# Varying a nanobody against a DUF4926 domain-containing protein

Target sequence, from a DUF4926 domain-containing protein of Pseudomonadota: MDEYSKLEKYIVASDVSSVRDGIGVEVYSGKDMLLEIFRDDTKKVREVTLYKKELDLELVEQAIAIFKKEIPWEFQE

Starting nanobody sequence: QLQLVESGGGLVQAGGSMRLSCAASRNDTDYNVGWHRQAPGKQRELVAKIFEEFTSYADSVKGRFTISRDNTKNTVYLQMNSLKVEDTAVYYCAATLQYSRHAYWGQGTQVTVSS

This is the structural model for those sequences.
């Protein structure tokens, strides 16, 4: 049984720009990104960006769980 | 060690088009590859990125720029259409592994958009 049954596809991606430096999880349906959860090591904040006005609650919960599983929690310099 | 070389920059009139290339020295299919730009006096910003079939874009370029990858040539492209003077910058490509913040950078290529 798939413990993340609401997630179709996610990828782990870093961003190394001087405006935003960090690493996060991007969640997709087909080719469309639904949300991104990013550990921003520049601003020292963990941010969620939504690309849809409404998202399934369980999908969001599972995306958060994947972020916590895949991305080391502590901010890095 | 991965090496990246940008090419394709130059001078273009507003409204025009230009295509940038980022050639990798070896297979880069496992890397997230992004195009960044830095205008004079500004911070470097991400413009577009690609991993496998997945792409994303900064809001300022969405609909005008397209990132693509040719894995047979280990090359990532940035097609820039409807160029504006505000797109003037040095464009850099960068590659990172999924779980790493260590990036390999190219030397940059100048894009100048004149009115």
């Amino acid at each position: 049984m798939d413990e993340y049954s609401k997630l179709e596809k996610y990828i782990v991606a870093s961003d190394v720009s001087s405006v935003r430096d960090g690493i996060g999880v991007e969640v997709y349906s087909g080719k469309d990104m639904l949300l991104e959860i990013f550990r921003d090591d520049t601003k020292k904040v963990r941010e969620v960006t939504l690309y849809k006005k409404e998202l399934d609650l369980e999908l969001v919960e599972q995306a958060i769980a994947i972020f916590k599983k895949e991305i080391p929690w502590e901010f890095q310099e | 060690q991965l090496q990246l070389v940008e090419s394709g920059g130059g001078l273009v009139q507003a409204g025009g088009s230009m295509r940038l290339s980022c050639a990798a020295s070896r297979n880069d299919t496992d890397y997230n590859v992004g195009w960044h730009r830095q205008a004079p006096g500004k911070q470097r910003e991400l413009v577009a990125k690609i991993f496998e079939e997945f792409t994303s874009y900064a809001d300022s370029v969405k609909g005008r720029f397209t990132i693509s990858r040719d894995n047979t040539k280990n090359t990532v492209y940035l097609q820039m259409n409807s160029l504006k003077v505000e797109d003037t910058a040095v464009y850099y490509c960068a590659a990172t592994l999924q779980y790493s913040r260590h990036a390999y950078w190219g030397q940059g290529t100048q894009v100048t958009v004149s009115s």

The site was a stretch of target strand from K9 to D15, together with neighbouring strands and loops. It offered nonpolar side chains at I11, V12 and V16, and acidic ones at D21, E26, D41 and E70. The nanobody's CDR2 loop faced target K9, I11, E26 and Y28, while CDR3 ran past target V12 and S14 and reached D21, D41 and E70. Framework residues met the target loop from V16 to V19.

Nothing here was measured in an experiment, and both the structures and the effects on binding are computational predictions. Each step mutated the best design so far, called the parent, and was compared with it. Mutations always refer to the nanobody.

1. K49Y, in CDR2, was predicted to destabilize the complex. In the parent, K49 formed a salt bridge with target E26, although it also lay near the positive charge of target R20. Tyrosine would remove that repulsion, but it would give up the salt bridge and need room for a rigid ring. The variant could not be placed reliably on the target, so this trade is an inference from the parent's structure.

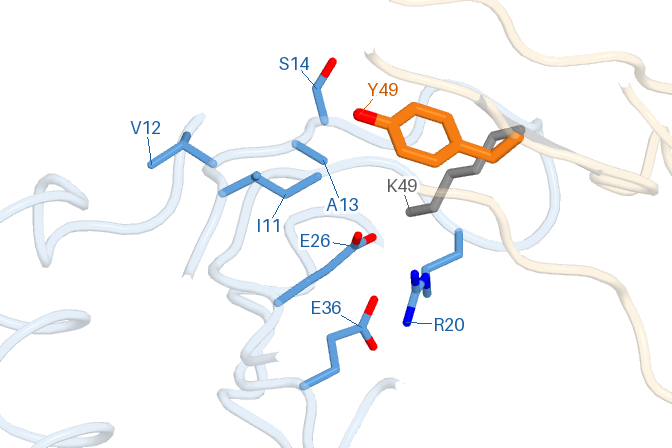
K49Y laid onto the parent's pose near target R20 and E26, with the old side chain in gray, the new one in orange and target residues in blue. The close-ups each come from a single predicted structure, whose polar contacts are dashed; the description keeps to bonds found in a majority of the models.

2. F51L/Y99R changed CDR2 and CDR3 together, and predicted affinity was lower. F51 had rested against target I11, while Y99 had covered target V12 and hydrogen-bonded to E70. Arginine might seem a natural partner for a glutamate, but it is a poor substitute for a ring lying on a nonpolar surface. No dependable structure showed what the new residues did, and the loss cannot be divided between them.

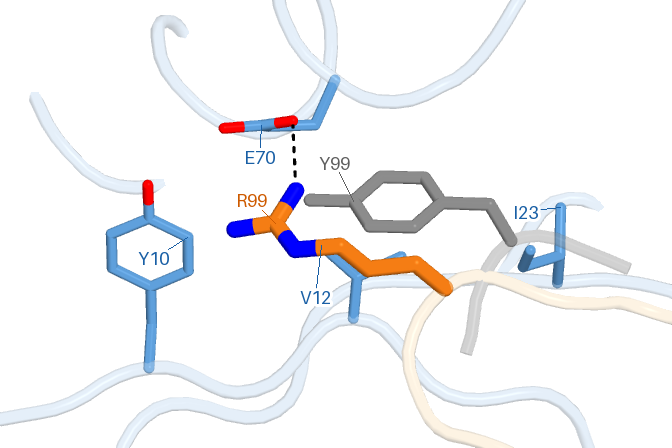
Y99R with target Y10, V12, I23 and E70.

3. The predicted effect of F54M/R101T was negative. In CDR2, the F54 ring had lain against target K9, I11 and Y28. In CDR3, R101 had formed salt bridges with target D21 and D41. Methionine is nonpolar but more flexible than phenylalanine, and threonine is short and uncharged. Either change could have contributed, and the variant's position on the target was uncertain.

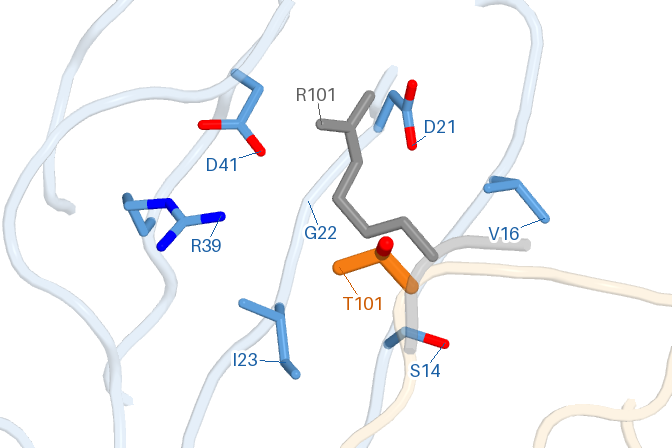
R101T with nearby target residues, including D21, G22, R39 and D41.

4. R101S, made alone, was predicted to be severely damaging. Besides its salt bridges, the arginine had pressed against target G22 and hydrogen-bonded to the backbone of target E77. Serine has neither the reach nor the charge to do the same, and no convincing bound arrangement emerged. The result suggests that the attraction to the aspartates easily outweighed any repulsion from nearby target R39.

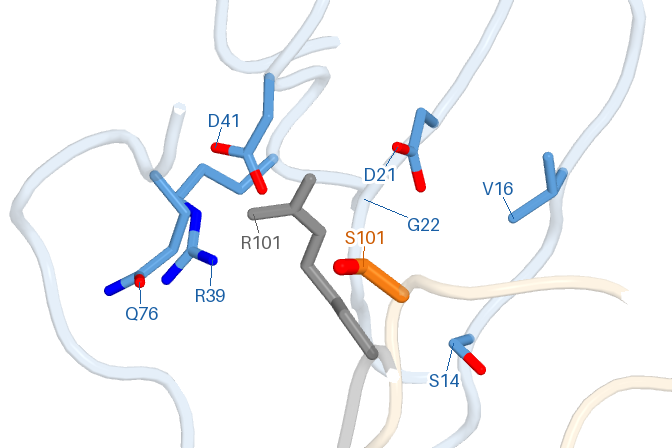
R101S with target D21, G22, R39, D41 and their neighbours.

5. With R101Y, predicted affinity was far lower. Tyrosine offers much of the bulk that serine lacks and can donate a hydrogen bond, but it cannot form salt bridges with target D21 and D41. Its own contacts could not be established. Simply filling the space was apparently not enough at this position.

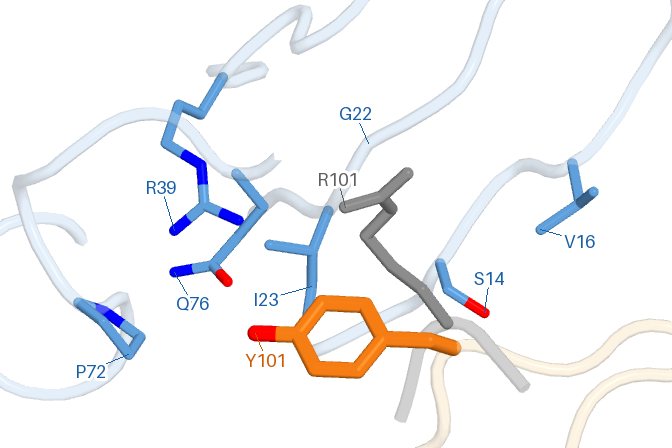
R101Y among target residues including S14, G22, I23 and R39.

6. K49R/F54G, both in CDR2, was predicted to destabilize the complex greatly. Arginine retained the charge that K49 had presented to target E26, though in a larger group. Glycine removed the whole side chain that had met target K9, I11 and Y28, and would also make the loop more flexible. F54G was the more drastic change chemically, but neither mutation was tested alone and the modelled complex was unreliable.

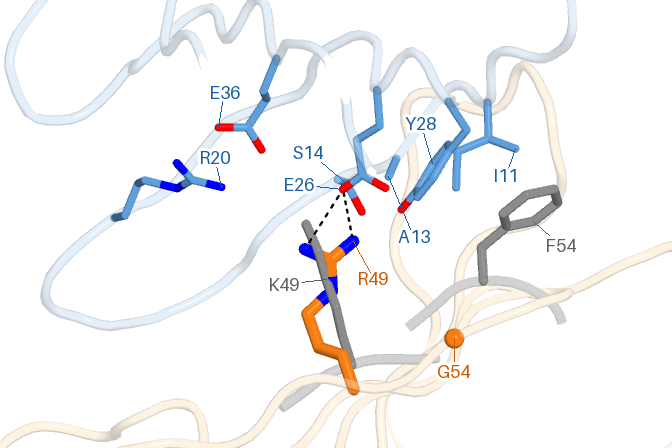
K49R/F54G with target residues including I11, R20, E26 and Y28.

7. Y99V, in CDR3, had a strongly negative predicted effect. The tyrosine had combined a ring against target V12 with a hydrogen bond to target E70. Valine is nonpolar, but it is much shorter and has no hydroxyl. The variant's contacts were uncertain, yet the outcome suggests that a small hydrophobic group cannot do the work of this tyrosine.

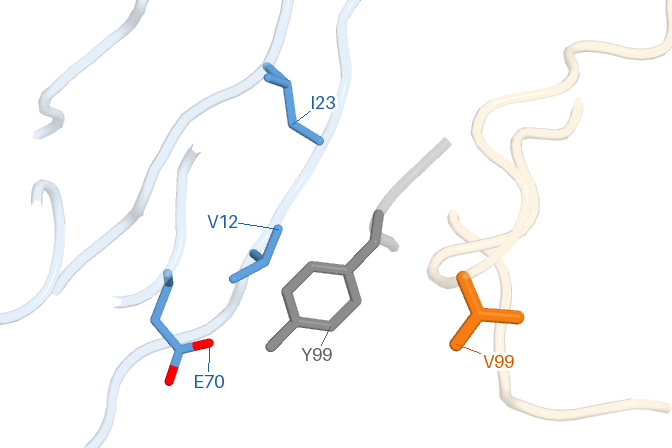
Y99V laid onto the parent's pose, with target V12, I23 and E70.

8. S100D was predicted to be damaging. This CDR3 residue had hydrogen-bonded to target S14 through its backbone, which aspartate could in principle also do, so the known contact does not explain the result. An extra negative charge may be unwelcome near an acidic site, but there was no trustworthy structure to support that idea.

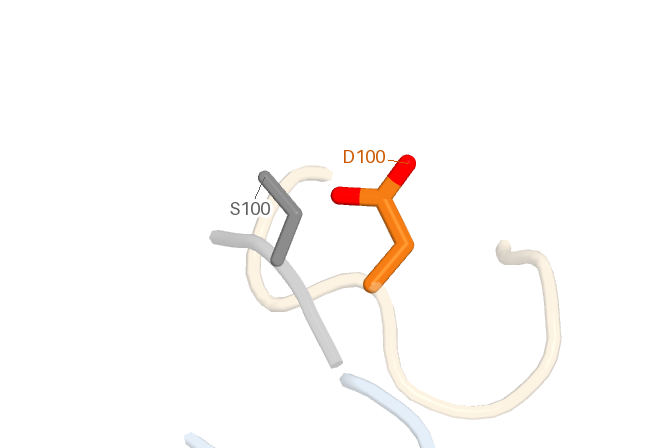
S100D, with no target residue close enough to be drawn.

9. Predicted affinity fell sharply with Y99G. Glycine left no side chain to cover target V12 or reach E70, and it may also have loosened CDR3. The variant had no well-defined placement. Since valine also fared badly without adding such flexibility, the missing ring and hydroxyl are the simplest shared explanation.

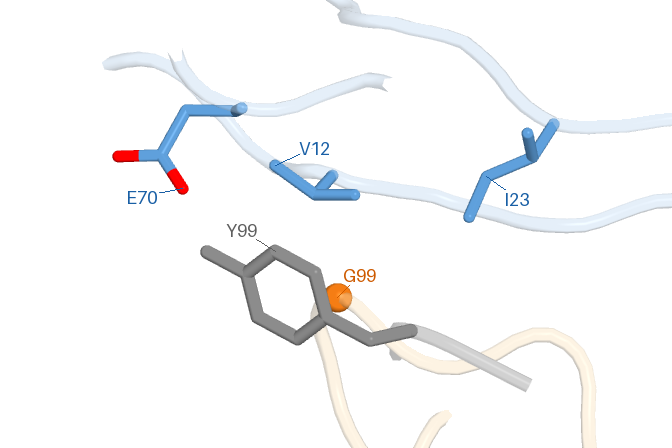
Y99G with target V12, I23 and E70.

10. F51Y, in CDR2, was predicted to be tolerated, with essentially no change. The tyrosine ring sat against target I11 just as the phenylalanine had, and its hydroxyl found no partner on the target. The ring therefore seems to be the useful part. With no clear gain, the starting design remained the parent.

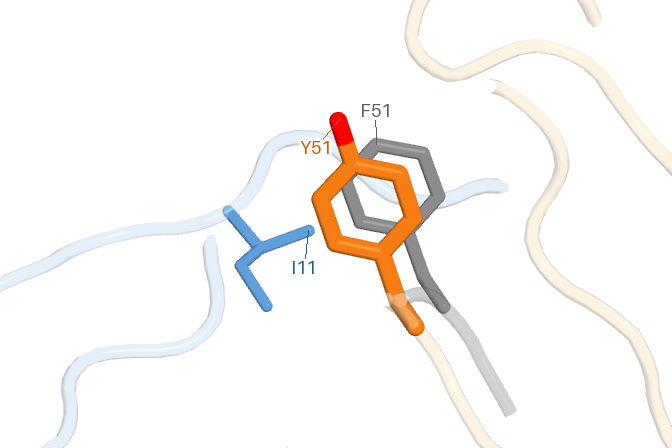
F51Y beside target I11.

11. R101H was predicted to destabilize the complex severely. Histidine is shorter than arginine and mostly uncharged at neutral pH, making it an unlikely replacement in the salt bridges to target D21 and D41. How this variant would sit was unresolved. Serine, tyrosine and histidine differ widely in shape, so their similar outcomes point to a need for arginine's charge and reach.

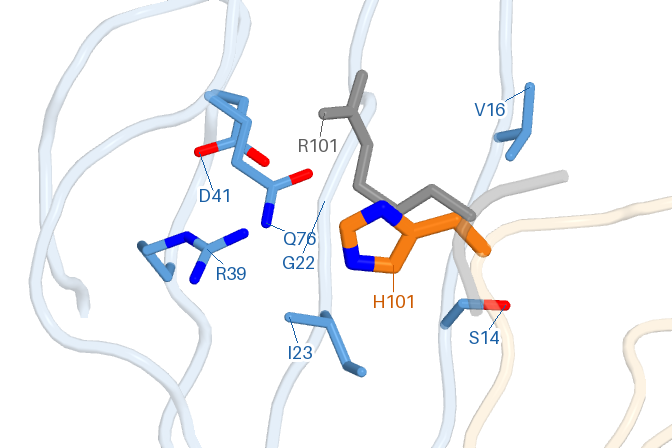
R101H with target G22, R39, D41 and surrounding residues.

12. N32Y, in CDR1, lowered predicted affinity. The asparagine had only grazed target I11, V12 and A13, so there was little direct contact to lose. A large, rigid ring may have been too much for the space beside this strand, although the model was too uncertain to show a clash.

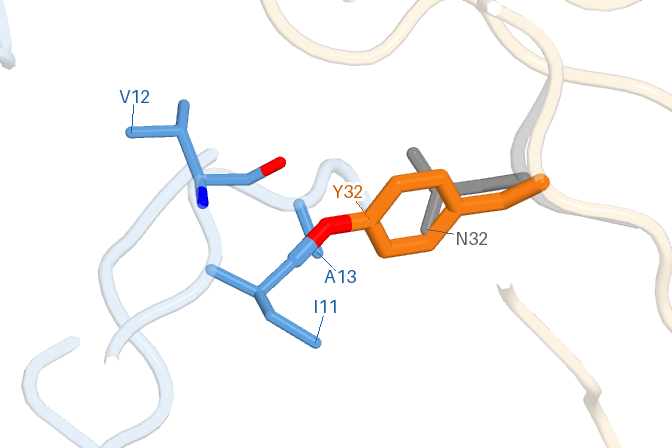
N32Y with target I11, V12 and A13.

13. S56H, in CDR2, was predicted to stabilize the complex. Serine had scarcely reached target M33, whereas histidine lay against both M33 and Y51 of the target. Its ring offers a broader surface for methionine and aromatic side chains, which plausibly accounts for the gain. Elsewhere, nanobody T96 lost its contact with target V16. The S56H variant became the parent.

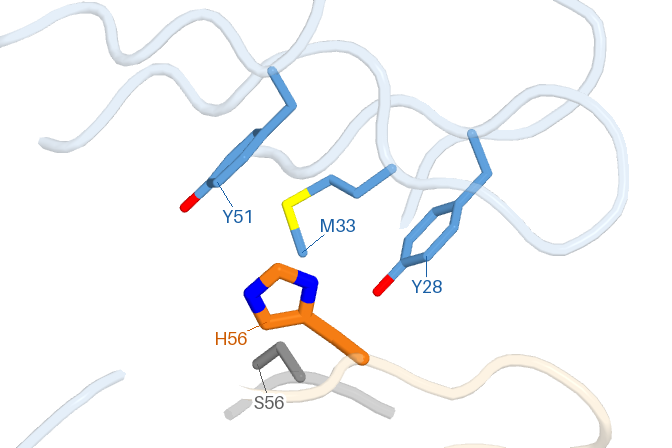
S56H with target Y28, M33 and Y51.

14. For T55W/L97H, the predicted effect was negative. Both positions had been marginal to the interface, with T55 of CDR2 brushing target Y28 and K31, and L97 of CDR3 just reaching target S14. The new rings could have crowded the site or altered the loops, but the variant gave no reliable complex, and the old contacts do not identify a cause.

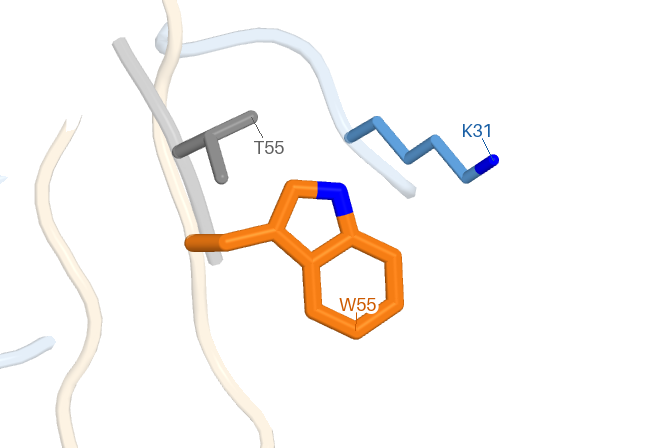
T55W beside target K31.

15. T96S, in CDR3, gave a lower predicted affinity. Serine kept the hydrogen bond to target S14, and the differences appeared elsewhere. Nanobody F54 lost contact with target I11, Q98 lost contact with target V12, and Y99 lost its hydrogen bond to target E70. Framework H36 gained contacts with target V16 and S17, apparently without making up the difference. Threonine's methyl group may help hold CDR3 in a shape that seats the rest of the interface, and T96 was retained.

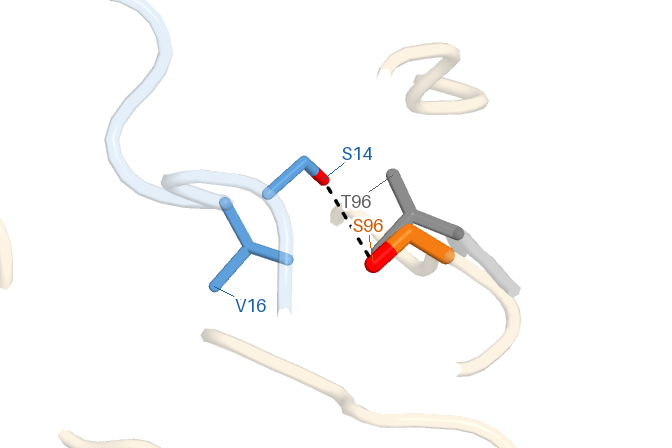
T96S with target S14 and V16.

16. F54L/A103Y was predicted to be advantageous. In CDR2, leucine kept the contacts with target K9 and Y28 but no longer reached I11. In CDR3, alanine had touched only target V16, while tyrosine also lay against target S14 and hydrogen-bonded to its side chain and backbone. Nearby, nanobody Q98 shifted its packing from target V12 to I11 and gained a hydrogen bond to the V12 backbone. Y99 added packing against target E70, and R101 lost its packing against target D41 but kept the salt bridge. The tyrosine's new contacts are an attractive explanation, but neither mutation was isolated. Both were carried forward with S56H.

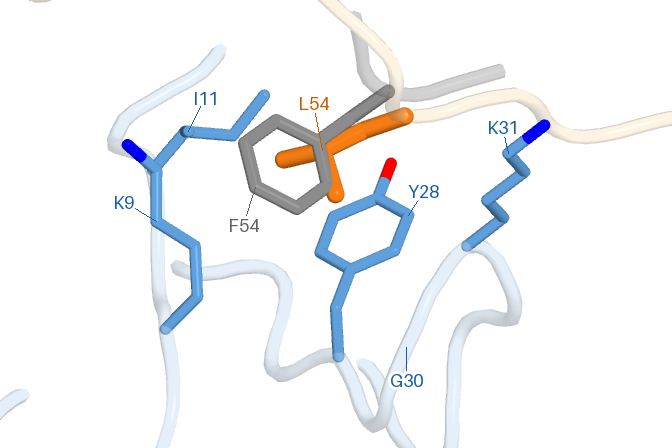
F54L with target K9, I11, Y28, G30 and K31.

17. With N32I, in CDR1, predicted affinity was far higher. Asparagine had made only glancing contact with target I11 in this parent, whereas isoleucine settled against target A13. Burying a polar amide without a hydrogen-bond partner is costly, so a compact hydrocarbon probably suited this nonpolar stretch better. Tyrosine had been unfavourable here in an earlier parent, suggesting that size and shape mattered as well. The mutation was kept.

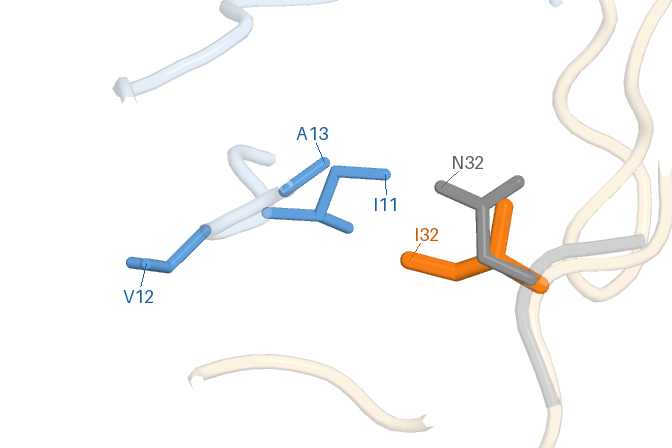
N32I with target I11, V12 and A13.

The best design was N32I/F54L/S56H/A103Y. Its predicted affinity was far higher than that of the starting nanobody, and its interface was modelled with confidence.

Final sequence: QLQLVESGGGLVQAGGSMRLSCAASRNDTDYIVGWHRQAPGKQRELVAKIFEELTHYADSVKGRFTISRDNTKNTVYLQMNSLKVEDTAVYYCAATLQYSRHYYWGQGTQVTVSS

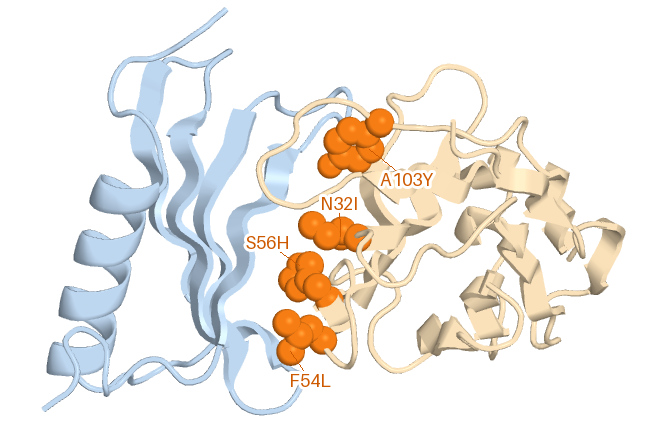
The whole final complex, with the target in pale blue, the nanobody in pale orange and the side chains that differ from the start as orange spheres.

For this target, the predictions favor a CDR3 that follows the strand around V12 and S14 while reaching the acidic residues beside it. Arginine at nanobody position 101 pairs with target D21 and D41, and tyrosine at 99 covers target V12 and hydrogen-bonds to E70. Every single mutation tried at either position caused a large predicted loss. Threonine is preferred to serine at 96, and tyrosine at 103 fits against target S14 and V16, although its benefit was seen only together with leucine at 54.

In the other loops, the predictions favor a compact nonpolar side chain at 32 against target A13, and histidine at 56 against target M33 and Y51. They also support keeping lysine at 49 opposite target E26, either phenylalanine or tyrosine at 51 on target I11, and a substantial nonpolar side chain at 54 against target K9 and Y28. The changes to avoid are neutral replacements at 101, small residues at 99, tyrosine at 32 or 49, and aspartate at 100.